The starting design is an 87-residue minibinder that lays its second and third helices against a chalcone isomerase domain-containing protein from Tepidimonas.

Target: MGELLPGAVRVGEGTLRFLGFAVYDARLLAPPGWRAEALGRTPLALELTYRRAFRGADIARRSLEEMRRAGPIPAADEAAWLAAMQRIFPNVGPGDRITGVWQPGAGARFVFTGADGQRRALGDVADARFAERFFGIWLAPSTSEPALRQALLGPSAPMATP

Starting binder: QNHSDAELEGLTEEQLEALEKEIERSLEFLAELLEHLEAEIESSDGSDASEEDKKEYRELLEKKRDYEELLKRVRMLMMMRRRRRRQ

Co-folded model of the target and the binder:
């Protein structure tokens, strides 16, 4: 993680569960002193460590479905974002990790870490609107998992103000 | 998780449509989880290490059946309301 977001510290962590079954563990990483009011203004990273195997294509499709929770997505953006995620997201198994680095105003970078610890770059999506919607899956108020959102943002996560 | 017939009758058409979509998403995810567990169980050749996977598999199958039944009830109610509006 230090190589992807130098000096980053864990802000929070939680486990995504579906009907009681663990799907993945999530960790939010940000620069020291980060507070939730800086969400979308400073770089951060989200690490997902899978507890089960999934196909990359299914991860991409589900991600797009979850991104829609924040409101409609123009059709051209939907097509481009799905294609980008299908190119980037690999199949994963237990212990495999996908790390997304959010660079506000620029986009997202993705890195794979296998259960054996080997890392490889997955690619970038150089679209700031994609990154906002993608990281919003976990971090926006529209998330389908508000308890996980709270755990990731930490106890100092005040509601956003203008 | 489970809805009574009385609770379903109290939902608007928009709420029933939203519920239908949520059930469909849940069934798709259940299918993915079950496919994974089937593969893990087959590769373990019935070893003791796979007993937790078998337990999870049975529990997810039960949840899938519950969602399938709920989906039928939601779709039936929507169909019946649609017929009443046309008459």
């Amino acid at each position: 993680m230090g190589e992807l977001l130098p000096g980053a510290v864990r802000v929070g962590e939680g486990t995504l569960r579906f009907l009681g079954f663990a799907v993945y563990d999530a960790r939010l990483l940000a620069p020291p002193g980060w507070r939730a009011e800086a969400l979308g203004r400073t770089p951060l990273a989200l690490e997902l460590t899978y507890r089960r195997a999934f196909r990359g294509a299914d991860i991409a499709r589900r991600s797009l479905e979850e991104m829609r929770r924040a409101g409609p997505i123009p059709a051209a953006d939907e097509a481009a974002w799905l294609a980008a995620m299908q190119r980037i997201f690999p199949n994963v198994g237990p212990g495999d990790r996908i790390t997304g680095v959010w660079q506000p105003g620029a986009g997202a970078r993705f890195v794979f870490t296998g259960a054996d610890g080997q890392r490889r770059a997955l690619g970038d999506v150089a679209d700031a609107r994609f990154a906002e919607r993608f990281f919003g899956i976990w971090l926006a108020p529209s998330t389908s998992e508000p308890a996980l959102r709270q755990a990731l943002l930490g106890p100092s996560a005040p509601m956003a103000t203008p | 998780q489970n809805h009574s017939d009385a609770e379903l009758e109290g939902l608007t058409e928009e709420q029933l449509e939203a519920l239908e979509k949520e059930i469909e998403r849940s069934l798709e995810f259940l299918a993915e989880l079950l496919e994974h567990l089937e593969a893990e169980i087959e590769s373990s050749d019935g070893s003791d290490a796979s007993e937790e996977d078998k337990k999870e598999y049975r529990e997810l199958l039960e949840k899938k059946r519950d969602y399938e039944e709920l989906l039928k009830r939601v779709r039936m109610l929507m169909m019946m309301r649609r017929r009443r509006r046309r008459q």

On helix 2, binder Phe29, Leu30 and Leu33 gather around target Phe18, while nearby glutamates pair with target Arg62 and Arg69. Helix 3 covers target Leu19 and Phe21. All structures and binding outcomes here are computed, not measured.

Q: How does the binder look with p.Ser26Lys and p.Phe29Tyr?

A: Poor; predicted binding deteriorates, and the start remains the current lead. Both original residues touch target Phe18, and binder Phe29 also meets target Val23, Phe54 and Arg62. The variant cannot be placed reliably. A long cation or an added hydroxyl may suit this largely hydrophobic patch badly.

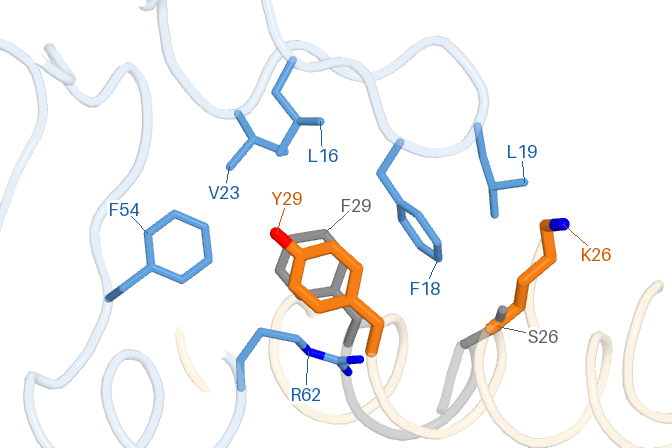
Mutations p.Ser26Lys and p.Phe29Tyr near target Phe18 and Phe54, with old side chains gray, new ones orange and target residues blue. Here and below, any dashes link polar atoms that lie close in one sampled model; only those that persist from model to model count as bonds in the text.

Q: Would a design with p.Leu30Phe and p.Asp53Lys outcompete the current lead?

A: No, it is predicted to lose heavily, and its position is uncertain. Binder Leu30 rests against target Phe18 and Leu19, whereas binder Asp53 has no lasting contact. Crowding by the larger ring is plausible, though the charge reversal could contribute.

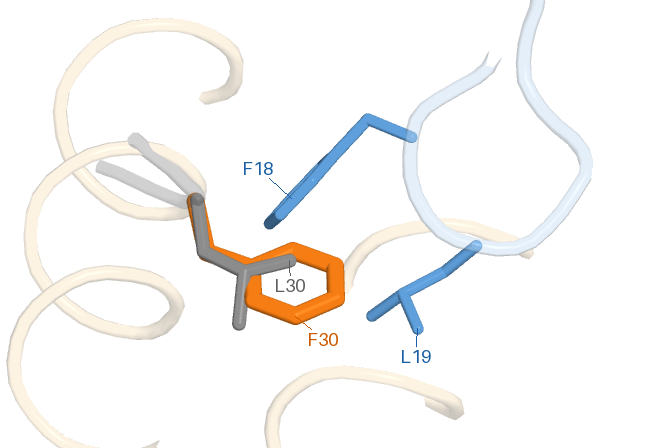
Mutation p.Leu30Phe beside target Phe18 and Leu19.

Q: Say we introduce p.Ser26Asp and p.Phe29Leu. Gain, loss, or no real change?

A: No real change is predicted, so neither is kept. Aspartate still touches target Phe18, and leucine retains target Phe18, Phe54 and Arg62 while giving up Val23. A salt bridge from binder Arg25 to target Glu66 appears as that from binder Glu22 to target Arg69 disappears. The aromatic ring seems dispensable.

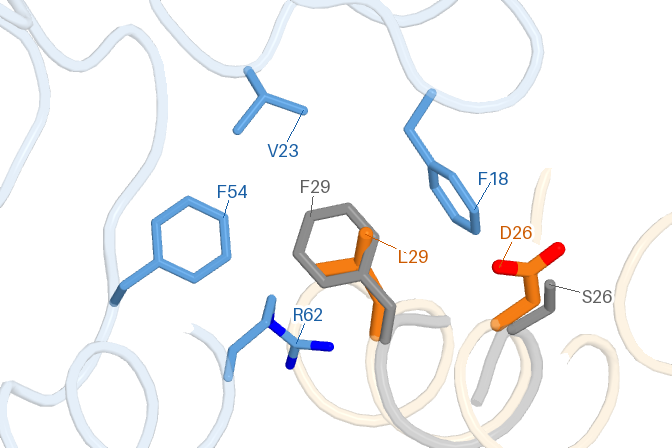
Mutations p.Ser26Asp and p.Phe29Leu with target Phe18, Val23, Phe54 and Arg62.

Q: Would switching to a design with p.Glu22Leu and p.Glu56Arg improve our hit?

A: No, a large predicted setback, with no dependable binding geometry. Binder Glu22 and Glu56 originally pair with target Arg69 and Arg52, respectively. Both acids are removed, and the incoming arginine may repel target Arg52.

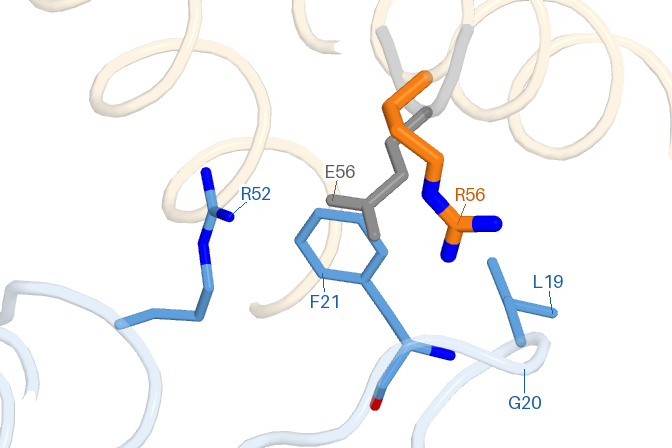
Mutation p.Glu56Arg near target Phe21 and Arg52.

Q: How do p.His36Phe and p.Glu56Arg look for binding?

A: Very poor; modelled binding falls sharply, and the new contacts are unclear. Binder His36 originally touches target Ala53. Two heavy losses now share p.Glu56Arg, which casts suspicion on positive charge facing target Arg52, although neither design isolates it.

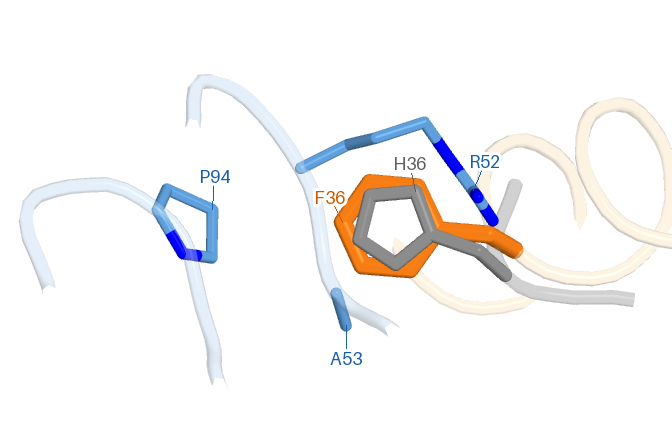
Mutation p.His36Phe near target Arg52, Ala53 and Pro94.

Q: Would p.Glu32Met with p.Lys63Tyr outcompete the current lead?

A: Yes, it is predicted to, and both mutations carry forward. Binder Glu32 pairs with target Arg62 but also sits against the negative target Asp58. Methionine gives up the bridge, removes that repulsion and nestles against target Phe54 and Asp58. On helix 3, tyrosine touches target Leu19 as lysine does, perhaps covering it better. Either mutation could supply the gain.

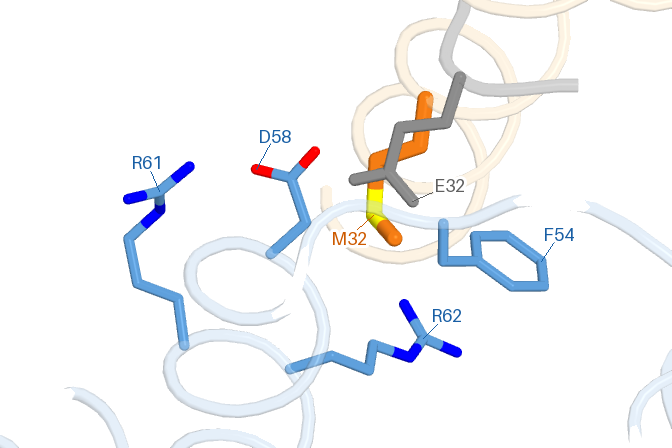
Mutation p.Glu32Met among target Phe54, Asp58, Arg61 and Arg62.

Q: Say we engineer in p.Leu30Ala and p.Glu56Asp. Does binding gain, lose or hold?

A: A predicted loss. Alanine keeps target Phe18 but no longer reaches target Leu19, while aspartate preserves the contacts with target Phe21 and Arg52. Reduced hydrophobic packing is the likelier cause, even though binder Leu60 now touches target Phe18.

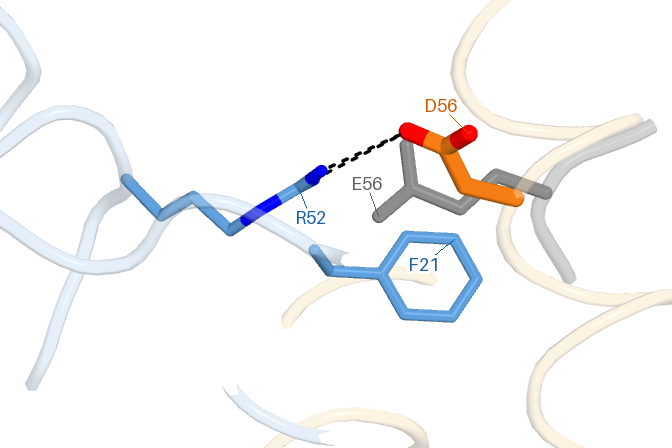
Mutation p.Glu56Asp beside target Phe21 and Arg52.

Q: Would swapping the current lead for a design with p.His36Phe and p.Glu56Asp help?

A: No, the prediction is a lateral change, and the lead stays. Phenylalanine extends beyond target Ala53 to Phe54 and Arg55. The shorter acid keeps target Phe21 but here lacks the bridge to target Arg52. These effects may cancel, or both may be small.

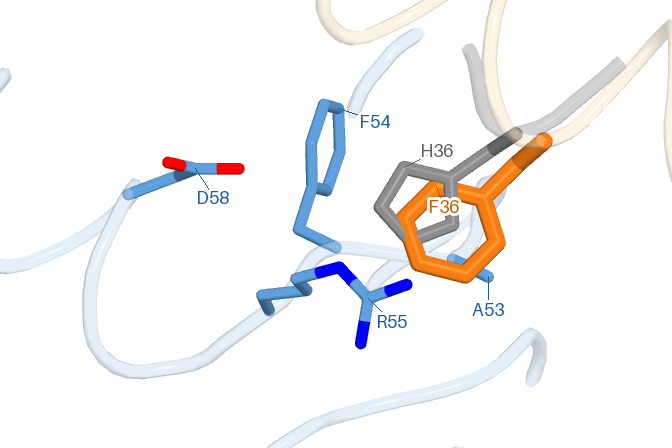
Mutation p.His36Phe with target Ala53, Phe54 and Arg55.

Q: How does binding look with p.Glu22Gln and p.Glu59Ala?

A: Poor; it is expected to weaken. Neutral glutamine loses the bridge to target Arg69, and alanine only grazes target Phe21, where the longer glutamate rests. Binder Arg25 also loses a bridge to target Glu65 and its packing against target Arg69, so several losses may add up.

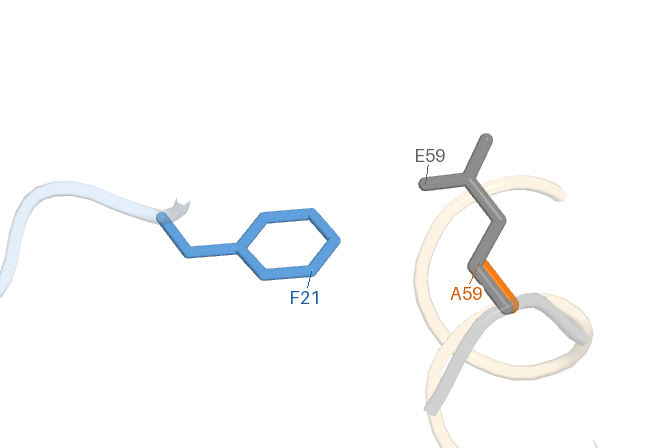
Mutation p.Glu59Ala beside target Phe21.

Q: Would a design with p.Met32Lys and p.Tyr67Met beat the current lead to the target?

A: No, it is predicted to fall far behind, with no trustworthy placement. Lysine replaces a methionine lying against target Phe54 and Asp58, and may be repelled by target Arg61 and Arg62. Removing the ring of binder Tyr67 from target Leu19 could also hurt.

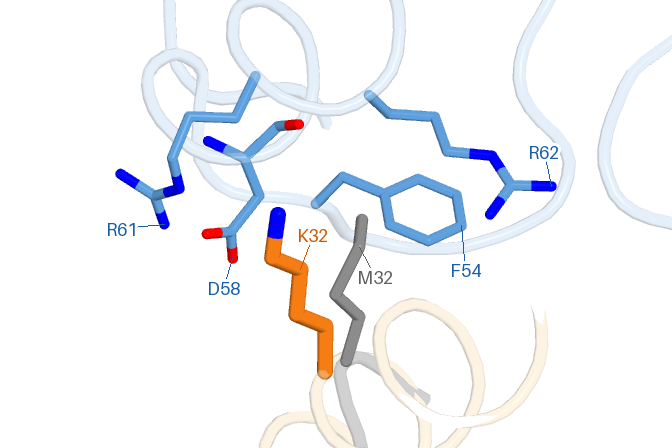
Mutation p.Met32Lys, overlaid on the earlier design's pose, near target Phe54, Asp58, Arg61 and Arg62.

Q: Suppose we add p.Arg25Tyr and p.Phe29Leu. Gain, loss, or no real change?

A: A predicted gain, and this becomes the current lead. Binder Arg25 bridges to target Glu65 but lies near the positive target Arg69. Uncharged tyrosine lies along target Arg62, Glu65 and Glu66, adding hydrogen bonds to target Glu66 and the backbone of target Arg62. Leucine again gives up only target Val23.

Binder Glu28 now pairs with target Arg61 and Arg62, and binder Met32 reaches target Arg62, though binder Glu22 loses its bridge. Since p.Phe29Leu also appears in an evenly matched design, tyrosine is the likelier contributor, but it is not tested alone.

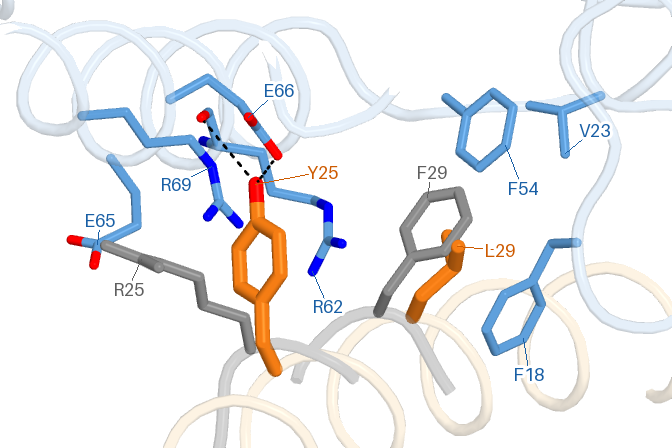
Mutations p.Arg25Tyr and p.Phe29Leu with target Phe18, Arg62, Glu65 and Glu66.

Q: Would adopting p.Ser26Ile and p.Met32Arg improve our hit?

A: No, a major computed setback that leaves the binding arrangement unresolved. Branched isoleucine may crowd target Phe18 where serine fits. Arginine replaces methionine's neutral packing against target Phe54, Asp58 and Arg62, echoing the lysine design by putting a cation near target arginines.

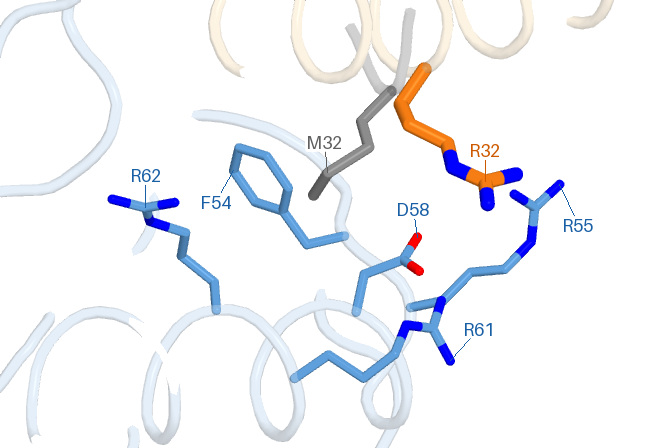
Mutation p.Met32Arg near target Phe54, Arg55, Arg61 and Arg62.

Q: How do p.Tyr63Phe and p.Tyr67Arg look for binding?

A: Very poor; predicted binding drops steeply, and no reliable complex emerges. In the current lead, both tyrosines cover target Leu19, and binder Tyr63 also meets target Phe21. Trading a ring for a charge seems more disruptive here than removing a hydroxyl, but the effects cannot be separated.

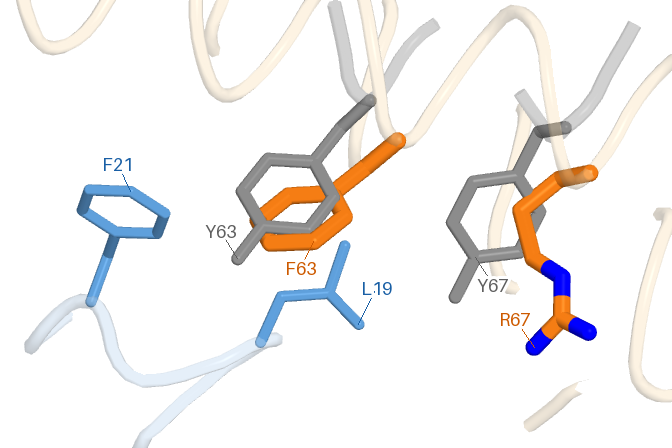
Mutations p.Tyr63Phe and p.Tyr67Arg beside target Leu19 and Phe21.

Q: Would p.Ser26Asp with p.Leu33Met outcompete the current lead?

A: Yes, it is expected to, and both are kept. Aspartate touches target Phe18 just as serine does. Methionine retains leucine's contacts with target Phe18, Arg52 and Phe54 and adds target Phe21, so its longer, flexible chain may fill the space better.

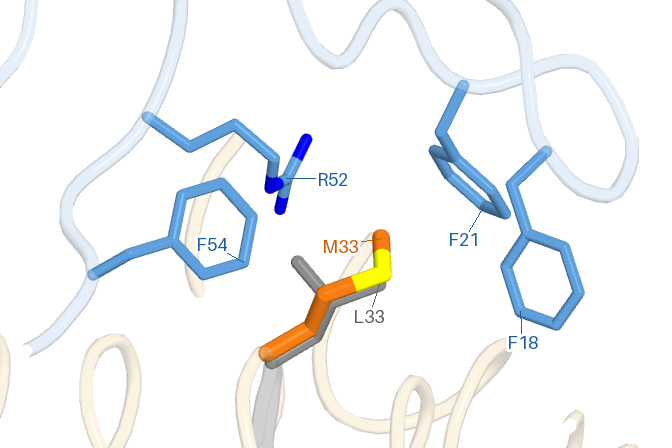
Mutation p.Leu33Met among target Phe18, Phe21, Arg52 and Phe54.

Q: Say we make p.Met33Leu and p.His36Tyr. Gain, loss, or neither?

A: Neither, by prediction, so the current lead stands. Leucine gives up target Phe21, and tyrosine touches only target Ala53, where histidine also meets target Phe54. The contacts do not explain the tie, which cautions against crediting methionine alone for the previous gain.

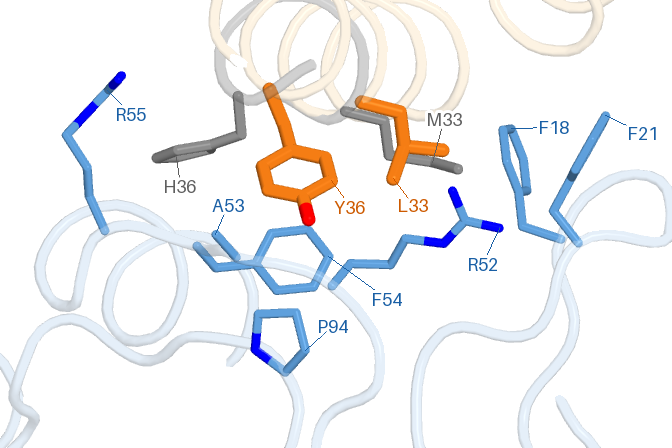
Mutations p.Met33Leu and p.His36Tyr with target Phe21, Ala53 and Phe54.

The best design carries p.Arg25Tyr, p.Ser26Asp, p.Phe29Leu, p.Glu32Met, p.Leu33Met and p.Lys63Tyr. It is predicted to bind far better than the start, through a confidently modelled interface.

Final binder: QNHSDAELEGLTEEQLEALEKEIEYDLELLAMMLEHLEAEIESSDGSDASEEDKKEYRELLEYKRDYEELLKRVRMLMMMRRRRRRQ

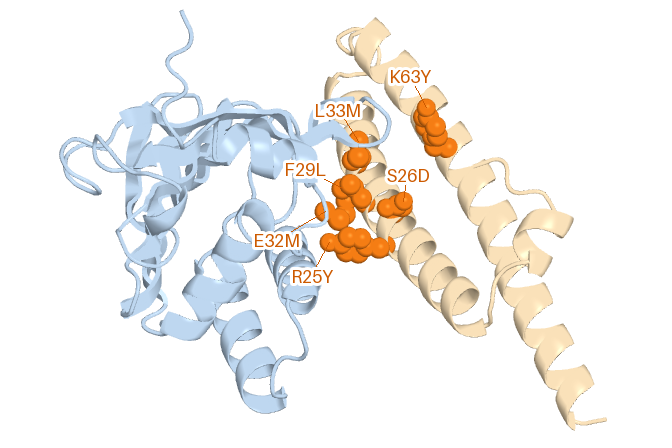
The final complex, with the target pale blue, the binder pale orange and side chains that differ from the start as orange spheres.

The predictions favor a binder that covers target Phe18, Leu19, Phe21 and Phe54 with hydrophobic side chains. Binder helix 2 supplies Leu29, Leu30, Met32 and methionine or leucine at 33, while helix 3 supplies Leu60, Tyr63 and Tyr67, helped by the long side chain of Glu59. Around this core, they favor binder Tyr25 hydrogen bonding to target Arg62 and Glu66, and acids at binder positions 28, 35 and 56 facing target arginines. Binder position 26 accommodates a small serine or aspartate, and 36 appears to tolerate several rings.

The predictions disfavor designs with positive charge at binder positions 32 or 56, bulk at 26, a larger or much smaller residue at 30, or loss of the tyrosine at 67. Because every mutation is tested with a partner, each of these preferences remains an inference.